User: What surface does this minibinder cover on ribosome-binding factor A from Clostridia?
Target: MAVIESEFKKALSEVISEMKDPRISGMTSVTRIEISRDLSCAKAYISVYDDEKKKKSTFETLAHAEHFIKNEIGSKISIRRLPEIRFIPDYSIEYGSRINELLKKV
Starting binder: MEEVKRRLREFFEEYKDIFGLSEREFERLLRELYRIVERIEEEIDDQLINDLVLYKLNEFFKYN

Folding the sequences together gives this model.
Amino acid sequence: MAVIESEFKKALSEVISEMKDPRISGMTSVTRIEISRDLSCAKAYISVYDDEKKKKSTFETLAHAEHFIKNEIGSKISIRRLPEIRFIPDYSIEYGSRINELLKKV
Amino acid sequence: MEEVKRRLREFFEEYKDIFGLSEREFERLLRELYRIVERIEEEIDDQLINDLVLYKLNEFFKYN
Repeated sequence: MAVIESEFKKALSEVISEMKDPRISGMTSVTRIEISRDLSCAKAYISVYDDEKKKKSTFETLAHAEHFIKNEIGSKISIRRLPEIRFIPDYSIEYGSRINELLKKV
Repeated sequence: MEEVKRRLREFFEEYKDIFGLSEREFERLLRELYRIVERIEEEIDDQLINDLVLYKLNEFFKYN
């Protein structure tokens, strides 16, 4: 699983970059991929370093383009079954640290 | 604080459909977010509100 998750992560990163979609932040990173053992679902953790409006448009665009993105990944990697992709927000180390500090105070 | 909660709901409502949350999931997570913001001592701006929503969604999908 670690090998296929790494290949999927690379392919997803390439597809997002190749889309050149102005609604997607240029500071978007795929940080981690978790693929189910039956290959039915892939959780794609996405970090976006931008203002709140751009973060929202990025996730909205990725969600709406899931089918296109999935098909593009299928052309880049050899995988027995092409999973459905769920895009999940991942917090940056910077923002995660701030939230963790706030939560410690409360 | 009521203004912060109003803005929090507004921001989270926009993400509800993006991430496919049911009404029950949305309301549960929103109540959890209300509890968090009630305990924050510093100024809560739109960027922090948006980051808190994304943090909660990450937590939810990571473990569900």

Reply: It covers a patch of the target's strands and loops around Ile88, Pro89 and Tyr91, along with two helical stretches, one running from Glu52 to Glu60 and the other carrying Ile99, Leu102 and Leu103. The binder has three helices, and the third supplies most of the contacts. All structures and outcomes here are a prediction model's reading of the interface, not laboratory measurements.

User: What does p.Tyr15His do to the starting binder?

Reply: Tyr15, in the first helix, rests against the target's Lys56. The change is predicted to destabilize the complex severely, and no reliable binding pose emerges. Histidine's smaller, more polar ring may cover the lysine's hydrocarbon stem less well.

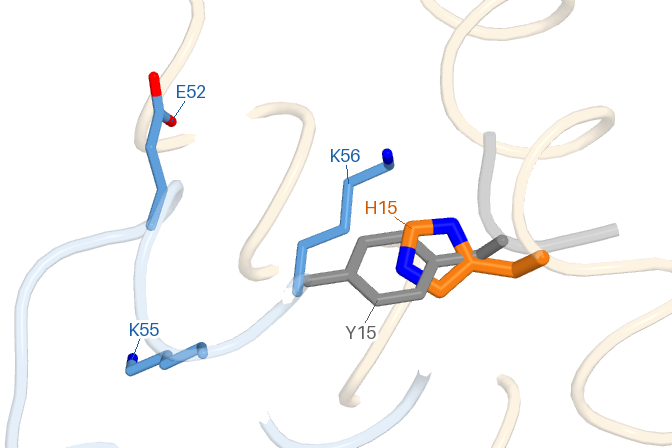
The p.Tyr15His change near target Glu52, Lys55 and Lys56, with the old side chain gray, the new one orange and target residues blue. In every panel, a dashed line is a polar contact in that particular model; only those that persist from model to model count as bonds in the text.

User: And p.Asn50Val, in the third helix?

Reply: Asn50 lies against the target's Glu52. This mutant is predicted to stabilize the complex and becomes the best design so far. Valine keeps that contact, while binder Tyr15 gains a hydrogen bond to the target's Lys56 backbone and binder Leu57 meets the target's Pro89. A nonpolar group may sit better along the glutamate's stem, letting the helices settle.

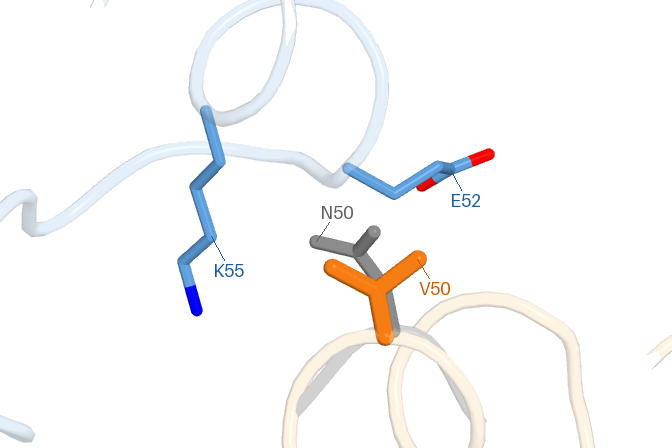
The p.Asn50Val change beside target Glu52 and Lys55.

User: With Val50 in place, what about p.Tyr55Ile/Phe61Tyr?

Reply: Both are in the third helix. Tyr55 touches the target's Tyr91, Ile99 and Leu103, while Phe61 lies on its Arg86 and Ile88 and makes a backbone hydrogen bond to its Lys43. Together the changes are predicted to destabilize the complex greatly. Ile55 misses Leu103, and Tyr61 bonds to Arg86 but loses Lys43. Binder Leu48, Leu52 and Leu57 also lose contacts, suggesting a loosened helix, though this mutant cannot apportion the blame.

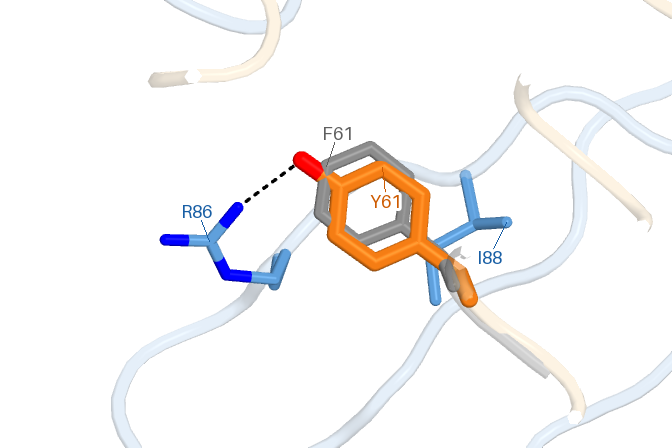
The p.Phe61Tyr change beside target Arg86 and Ile88.

User: How does p.Ile18Thr fare?

Reply: Ile18, in the first helix, sits on the target's Phe59 and Glu60. A large destabilization of the complex is predicted. Threonine touches the same residues, so the contacts alone don't explain it. Plausibly, a smaller side chain with a hydroxyl is a poor cover for the phenylalanine ring.

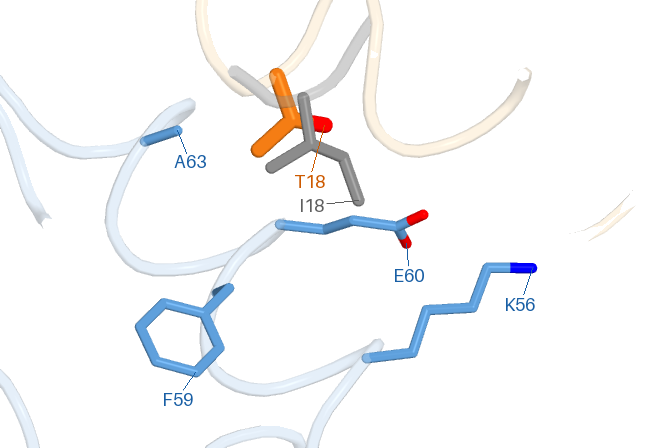
The p.Ile18Thr change among target Lys56, Phe59, Glu60 and Ala63.

User: What about p.Phe61Tyr by itself?

Reply: Phe61 again starts on the target's Arg86 and Ile88, its backbone bonded to Lys43. The single change is predicted to destabilize the complex, though less than the pair. Tyrosine keeps all those contacts, but binder Leu48 loses the target's Arg98. The cause is unclear; the added hydroxyl may be awkward to accommodate.

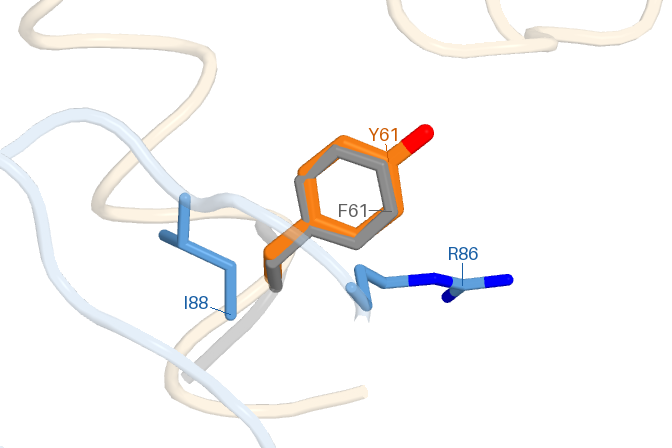
The p.Phe61Tyr change with target Arg86 and Ile88.

User: What happens with p.Leu48Val?

Reply: Leu48, early in the third helix, contacts the target's Arg98 and Leu102. Predicted stability stays about the same, and the change is not kept. Valine holds Leu102 but lets go of Arg98, while binder Glu42 picks up the target's Lys105. The Arg98 contact therefore looks dispensable.

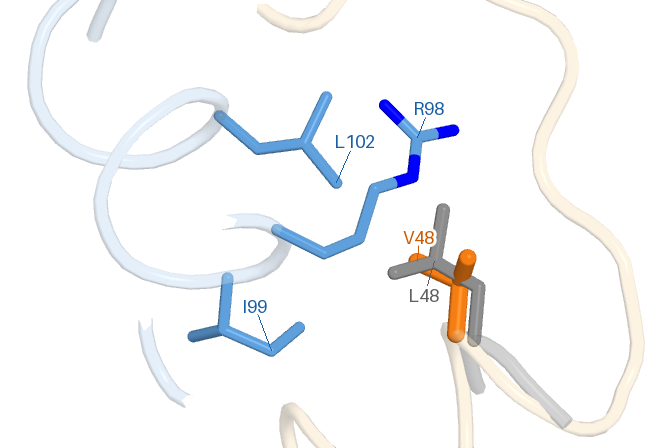
The p.Leu48Val change near target Arg98, Ile99 and Leu102.

User: And the combination p.Leu48Val/Leu54Phe?

Reply: Leu48 touches the target's Arg98 and Leu102, and Leu54, midway along the same helix, nestles against its Phe59 and Pro89. The pair is predicted to destabilize the complex drastically, leaving no trustworthy pose. Since Val48 alone is tolerated, suspicion falls on Phe54, whose rigid ring may not fit the space leucine fills.

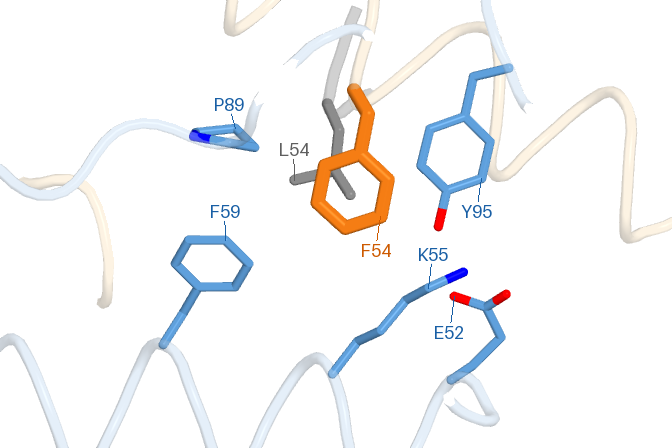
The p.Leu54Phe change with target Lys55, Phe59, Pro89 and Tyr95.

User: What does p.Tyr55Ile do alone?

Reply: Tyr55 spans the target's Tyr91, Ile99 and Leu103. Replacing it is predicted to destabilize the complex. Isoleucine reaches the same residues, but binder Lys62 comes near the target's like-charged Arg32, and binder Leu48 loses the target's Arg98. The broad ring probably fills this hydrophobic patch better. Each half of the earlier p.Tyr55Ile/Phe61Tyr mutant thus carries its own predicted cost.

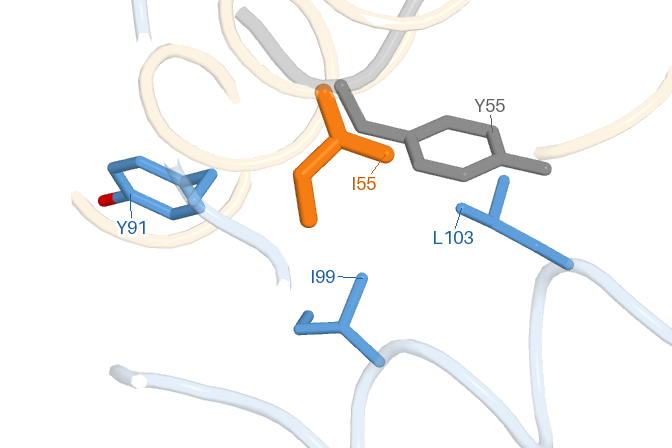
The p.Tyr55Ile change against target Tyr91, Ile99 and Leu103.

User: How about p.Ile18Val/Ile36Val?

Reply: Ile18 covers the target's Phe59 and Glu60, and Ile36, in the second helix, meets its Leu103. The mutant is predicted to destabilize the complex strongly, and the model cannot place it with confidence. Each change removes a carbon from a hydrophobic contact, which may leave gaps, but their separate effects are unknown.

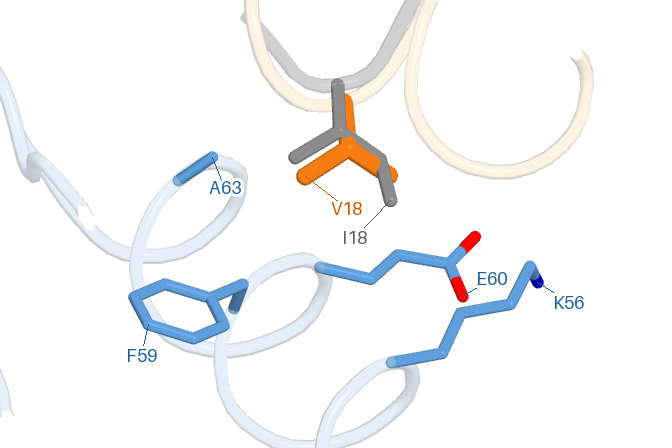
The p.Ile18Val change near target Lys56, Phe59, Glu60 and Ala63.

User: What is the prediction for p.Leu48Ile?

Reply: Leu48 leans on the target's Arg98 and Leu102. The swap is predicted to leave stability essentially unchanged, so leucine stays. Isoleucine retains both contacts, although binder Tyr55 slips off the target's Ile99. As with valine, a branched hydrophobic side chain seems sufficient here.

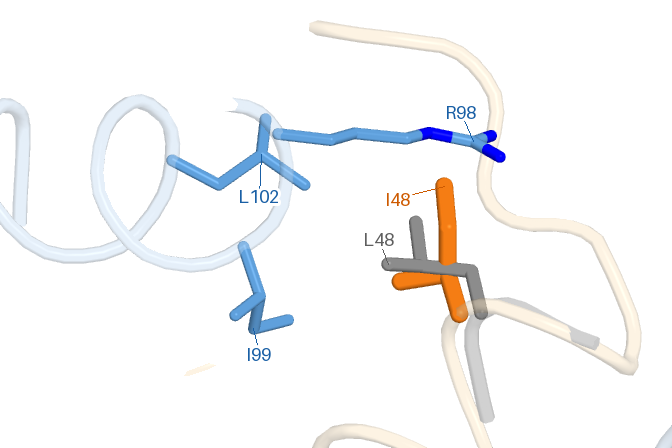
The p.Leu48Ile change beside target Arg98, Ile99 and Leu102.

User: And p.Asp51Lys?

Reply: Asp51, in the third helix, forms a salt bridge with the target's Lys55 and touches its Ile99. Reversing the charge is predicted to destabilize the complex sharply. No dependable pose remains, probably because attraction to Lys55 turns into repulsion.

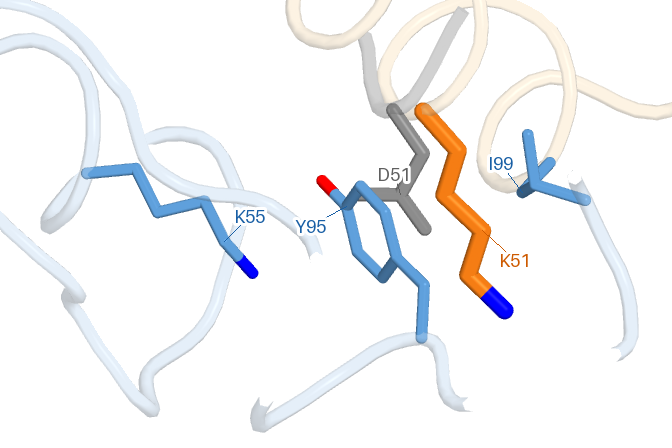
The p.Asp51Lys change near target Lys55, Tyr95 and Ile99.

User: What comes of p.Tyr15Glu/Val50His?

Reply: Tyr15 lies along the target's Lys56 and hydrogen-bonds to its backbone, while Val50 touches its Glu52. The prediction is a heavily destabilized complex, with no convincing pose. Glutamate could in principle pair with the lysine, but it lacks tyrosine's ring and donor hydroxyl, and histidine makes position 50 bulkier and more polar. Either change could be responsible.

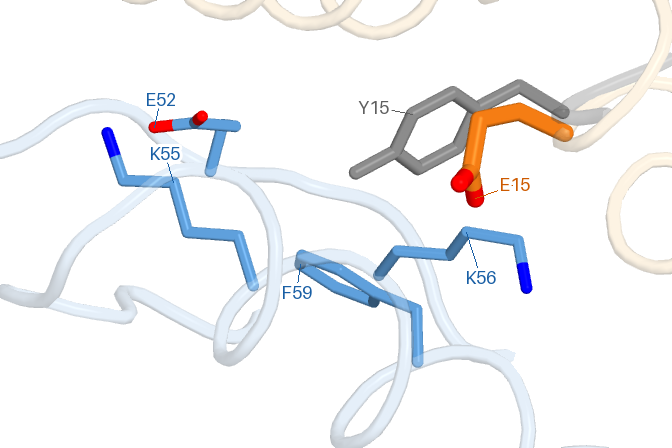
The p.Tyr15Glu change, with the mutant laid onto the earlier design's pose, near target Glu52, Lys55, Lys56 and Phe59.

User: What about p.Asn64Ser, at the binder's C-terminus?

Reply: Asn64 only grazes the target's Lys43. Serine is predicted to stabilize the complex, making this the best design so far. Residue 64 now forms a backbone hydrogen bond with Lys43. Perhaps the smaller side chain lets the tail approach the target's strand more closely.

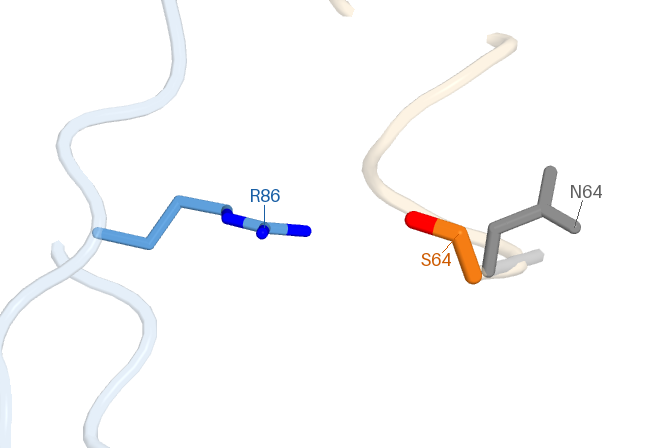
The p.Asn64Ser change with target Arg86.

User: With Val50 and Ser64 carried forward, what does p.Glu14Tyr do?

Reply: Glu14, in the first helix, rests on the target's Lys56. This change is predicted to destabilize the complex markedly, and the pose becomes uncertain. The two form a salt bridge in the starting design, so losing the negative charge may matter, as may the ring's bulk.

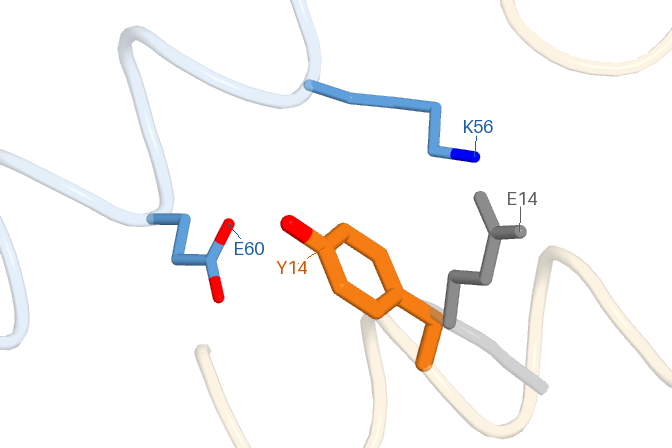
The p.Glu14Tyr change near target Lys56 and Glu60.

User: And p.Leu48Val/Lys62Leu?

Reply: Leu48 contacts the target's Arg98 and Leu102, while Lys62, late in the third helix, brushes its Lys43 and Tyr45. Here the complex is predicted to be greatly destabilized. Val48 keeps only Leu102, and Leu62 skims the target's Arg32 and Tyr45. Binder Phe19 and Glu42 actually gain contacts, so the contacts offer little explanation. Val48 is neutral in the earlier design, which points to Leu62, perhaps too hydrophobic for this polar edge.

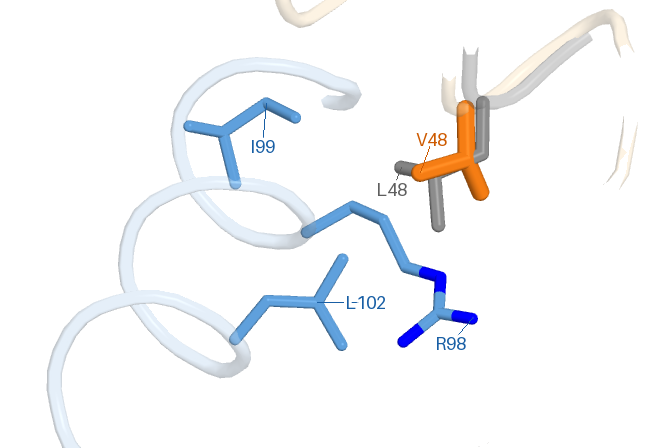
The p.Leu48Val change with target Arg98, Ile99 and Leu102.

User: How does p.Ile18Arg turn out?

Reply: Ile18 sits against the target's Phe59 and Glu60. Arginine is predicted to destabilize the complex profoundly, with no credible pose. Although it could pair with Glu60, the threonine and arginine mutants together suggest that a snug nonpolar cover for Phe59 matters more.

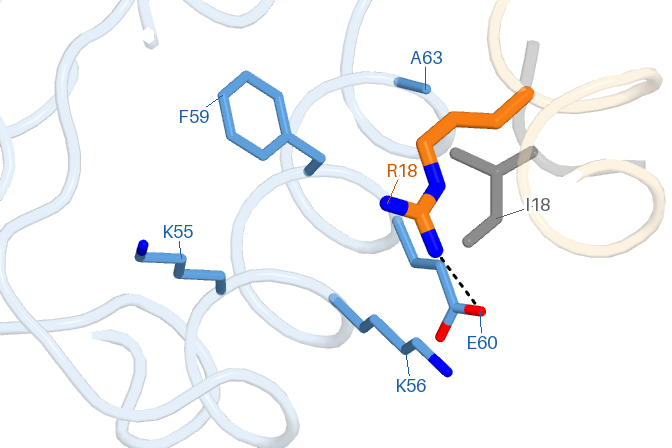
The p.Ile18Arg change among target Lys55, Lys56, Phe59, Glu60 and Ala63.

User: What about p.Arg39Glu/Gln47Arg?

Reply: Arg39, in the second helix, touches the target's Val106. Gln47, in the third, lightly brushes its Asp50, Asp51, Glu52, Lys55 and Tyr95. No real shift in stability is predicted, and neither change is retained. Glu39 still meets Val106, and Arg47 lies against Tyr95 and hydrogen-bonds to it. Both positions may be tolerant, or the effects may cancel.

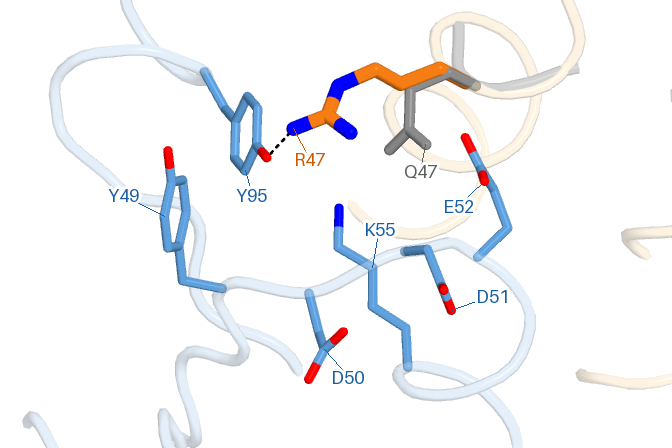
The p.Gln47Arg change near target Asp50, Asp51, Glu52, Lys55 and Tyr95.

User: What happens with p.Ile36Phe/Tyr55Pro?

Reply: Ile36 meets the target's Leu103, and Tyr55 covers its Tyr91, Ile99 and Leu103. These changes are predicted to destabilize the complex severely, and no pose can be trusted. Proline removes the ring and probably disrupts the third helix, while Phe36 may crowd Leu103. Neither is tested alone.

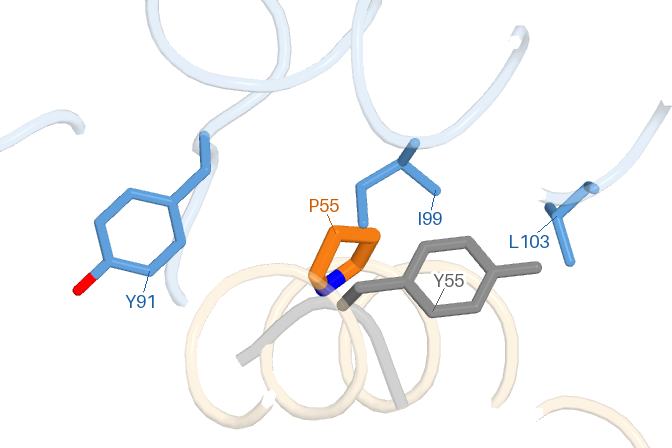
The p.Tyr55Pro change beside target Tyr91, Ile99 and Leu103.

User: And p.Asp46Asn/Phe61Met?

Reply: Asp46, at the start of the third helix, sits near the target's like-charged Glu52. Phe61 lies on the target's Arg86 and Ile88, with a backbone bond to its Lys43. The pair is predicted to stabilize the complex and becomes the best design so far. Neutral Asn46 just grazes Glu52, and Met61 keeps only Ile88. Meanwhile, binder Phe19 gains the target's Phe87 and binder Lys62 settles on its Tyr45. Relieved repulsion, methionine's flexibility or both could account for the gain.

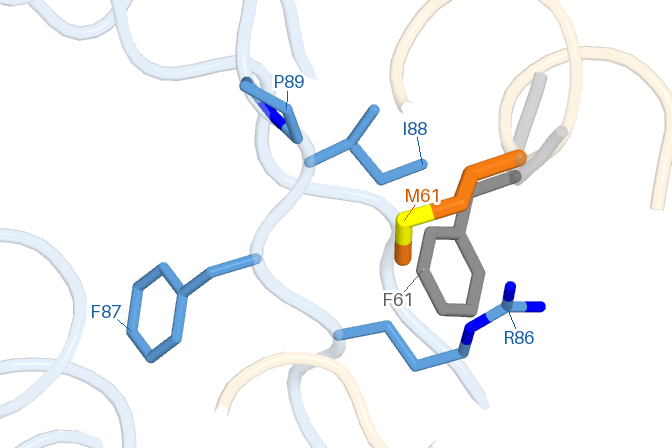
The p.Phe61Met change with target Arg86, Phe87, Ile88 and Pro89.

User: Which design is best overall, and what does this target want from a binder?

Reply: The best carries p.Asp46Asn/Asn50Val/Phe61Met/Asn64Ser. It is predicted to stabilize the complex greatly relative to the start, and its interface is modelled with confidence.
Final binder: MEEVKRRLREFFEEYKDIFGLSEREFERLLRELYRIVERIEEEIDNQLIVDLVLYKLNEFMKYS

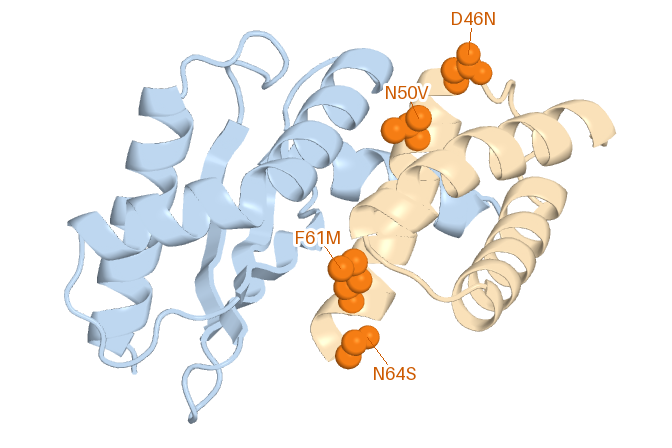
The whole final complex, with the target pale blue, the binder pale orange and the side chains that differ from the start as orange spheres.

The predictions favor well-fitted hydrophobic side chains at the center: binder Ile18, Phe19 and Leu54 around the target's Phe59, with the latter two also on its Pro89, and the binder's Tyr55 ring across the target's Tyr91, Ile99 and Leu103. Binder position 48 accepts leucine, isoleucine or valine against the target's Leu102.

Around that center, they favor binder Asp51 opposite the target's Lys55, and binder Glu14 and Tyr15 on its Lys56. Beside the target's Glu52, they prefer valine at binder position 50. A neutral residue at 46 and methionine at 61, on the target's Ile88, also do well, though that evidence is joint. At the binder's tail, they favor keeping Lys62 and placing a small serine at 64, both with backbone bonds to the target's Lys43.

The predictions argue against polar or charged residues at binder position 18, a positive charge at 51, tyrosine at 14 or 61, and giving up tyrosine at 15 or 55. On the weaker evidence of paired changes, they also discourage a bulky ring at 54, leucine at 62 and proline within the third helix.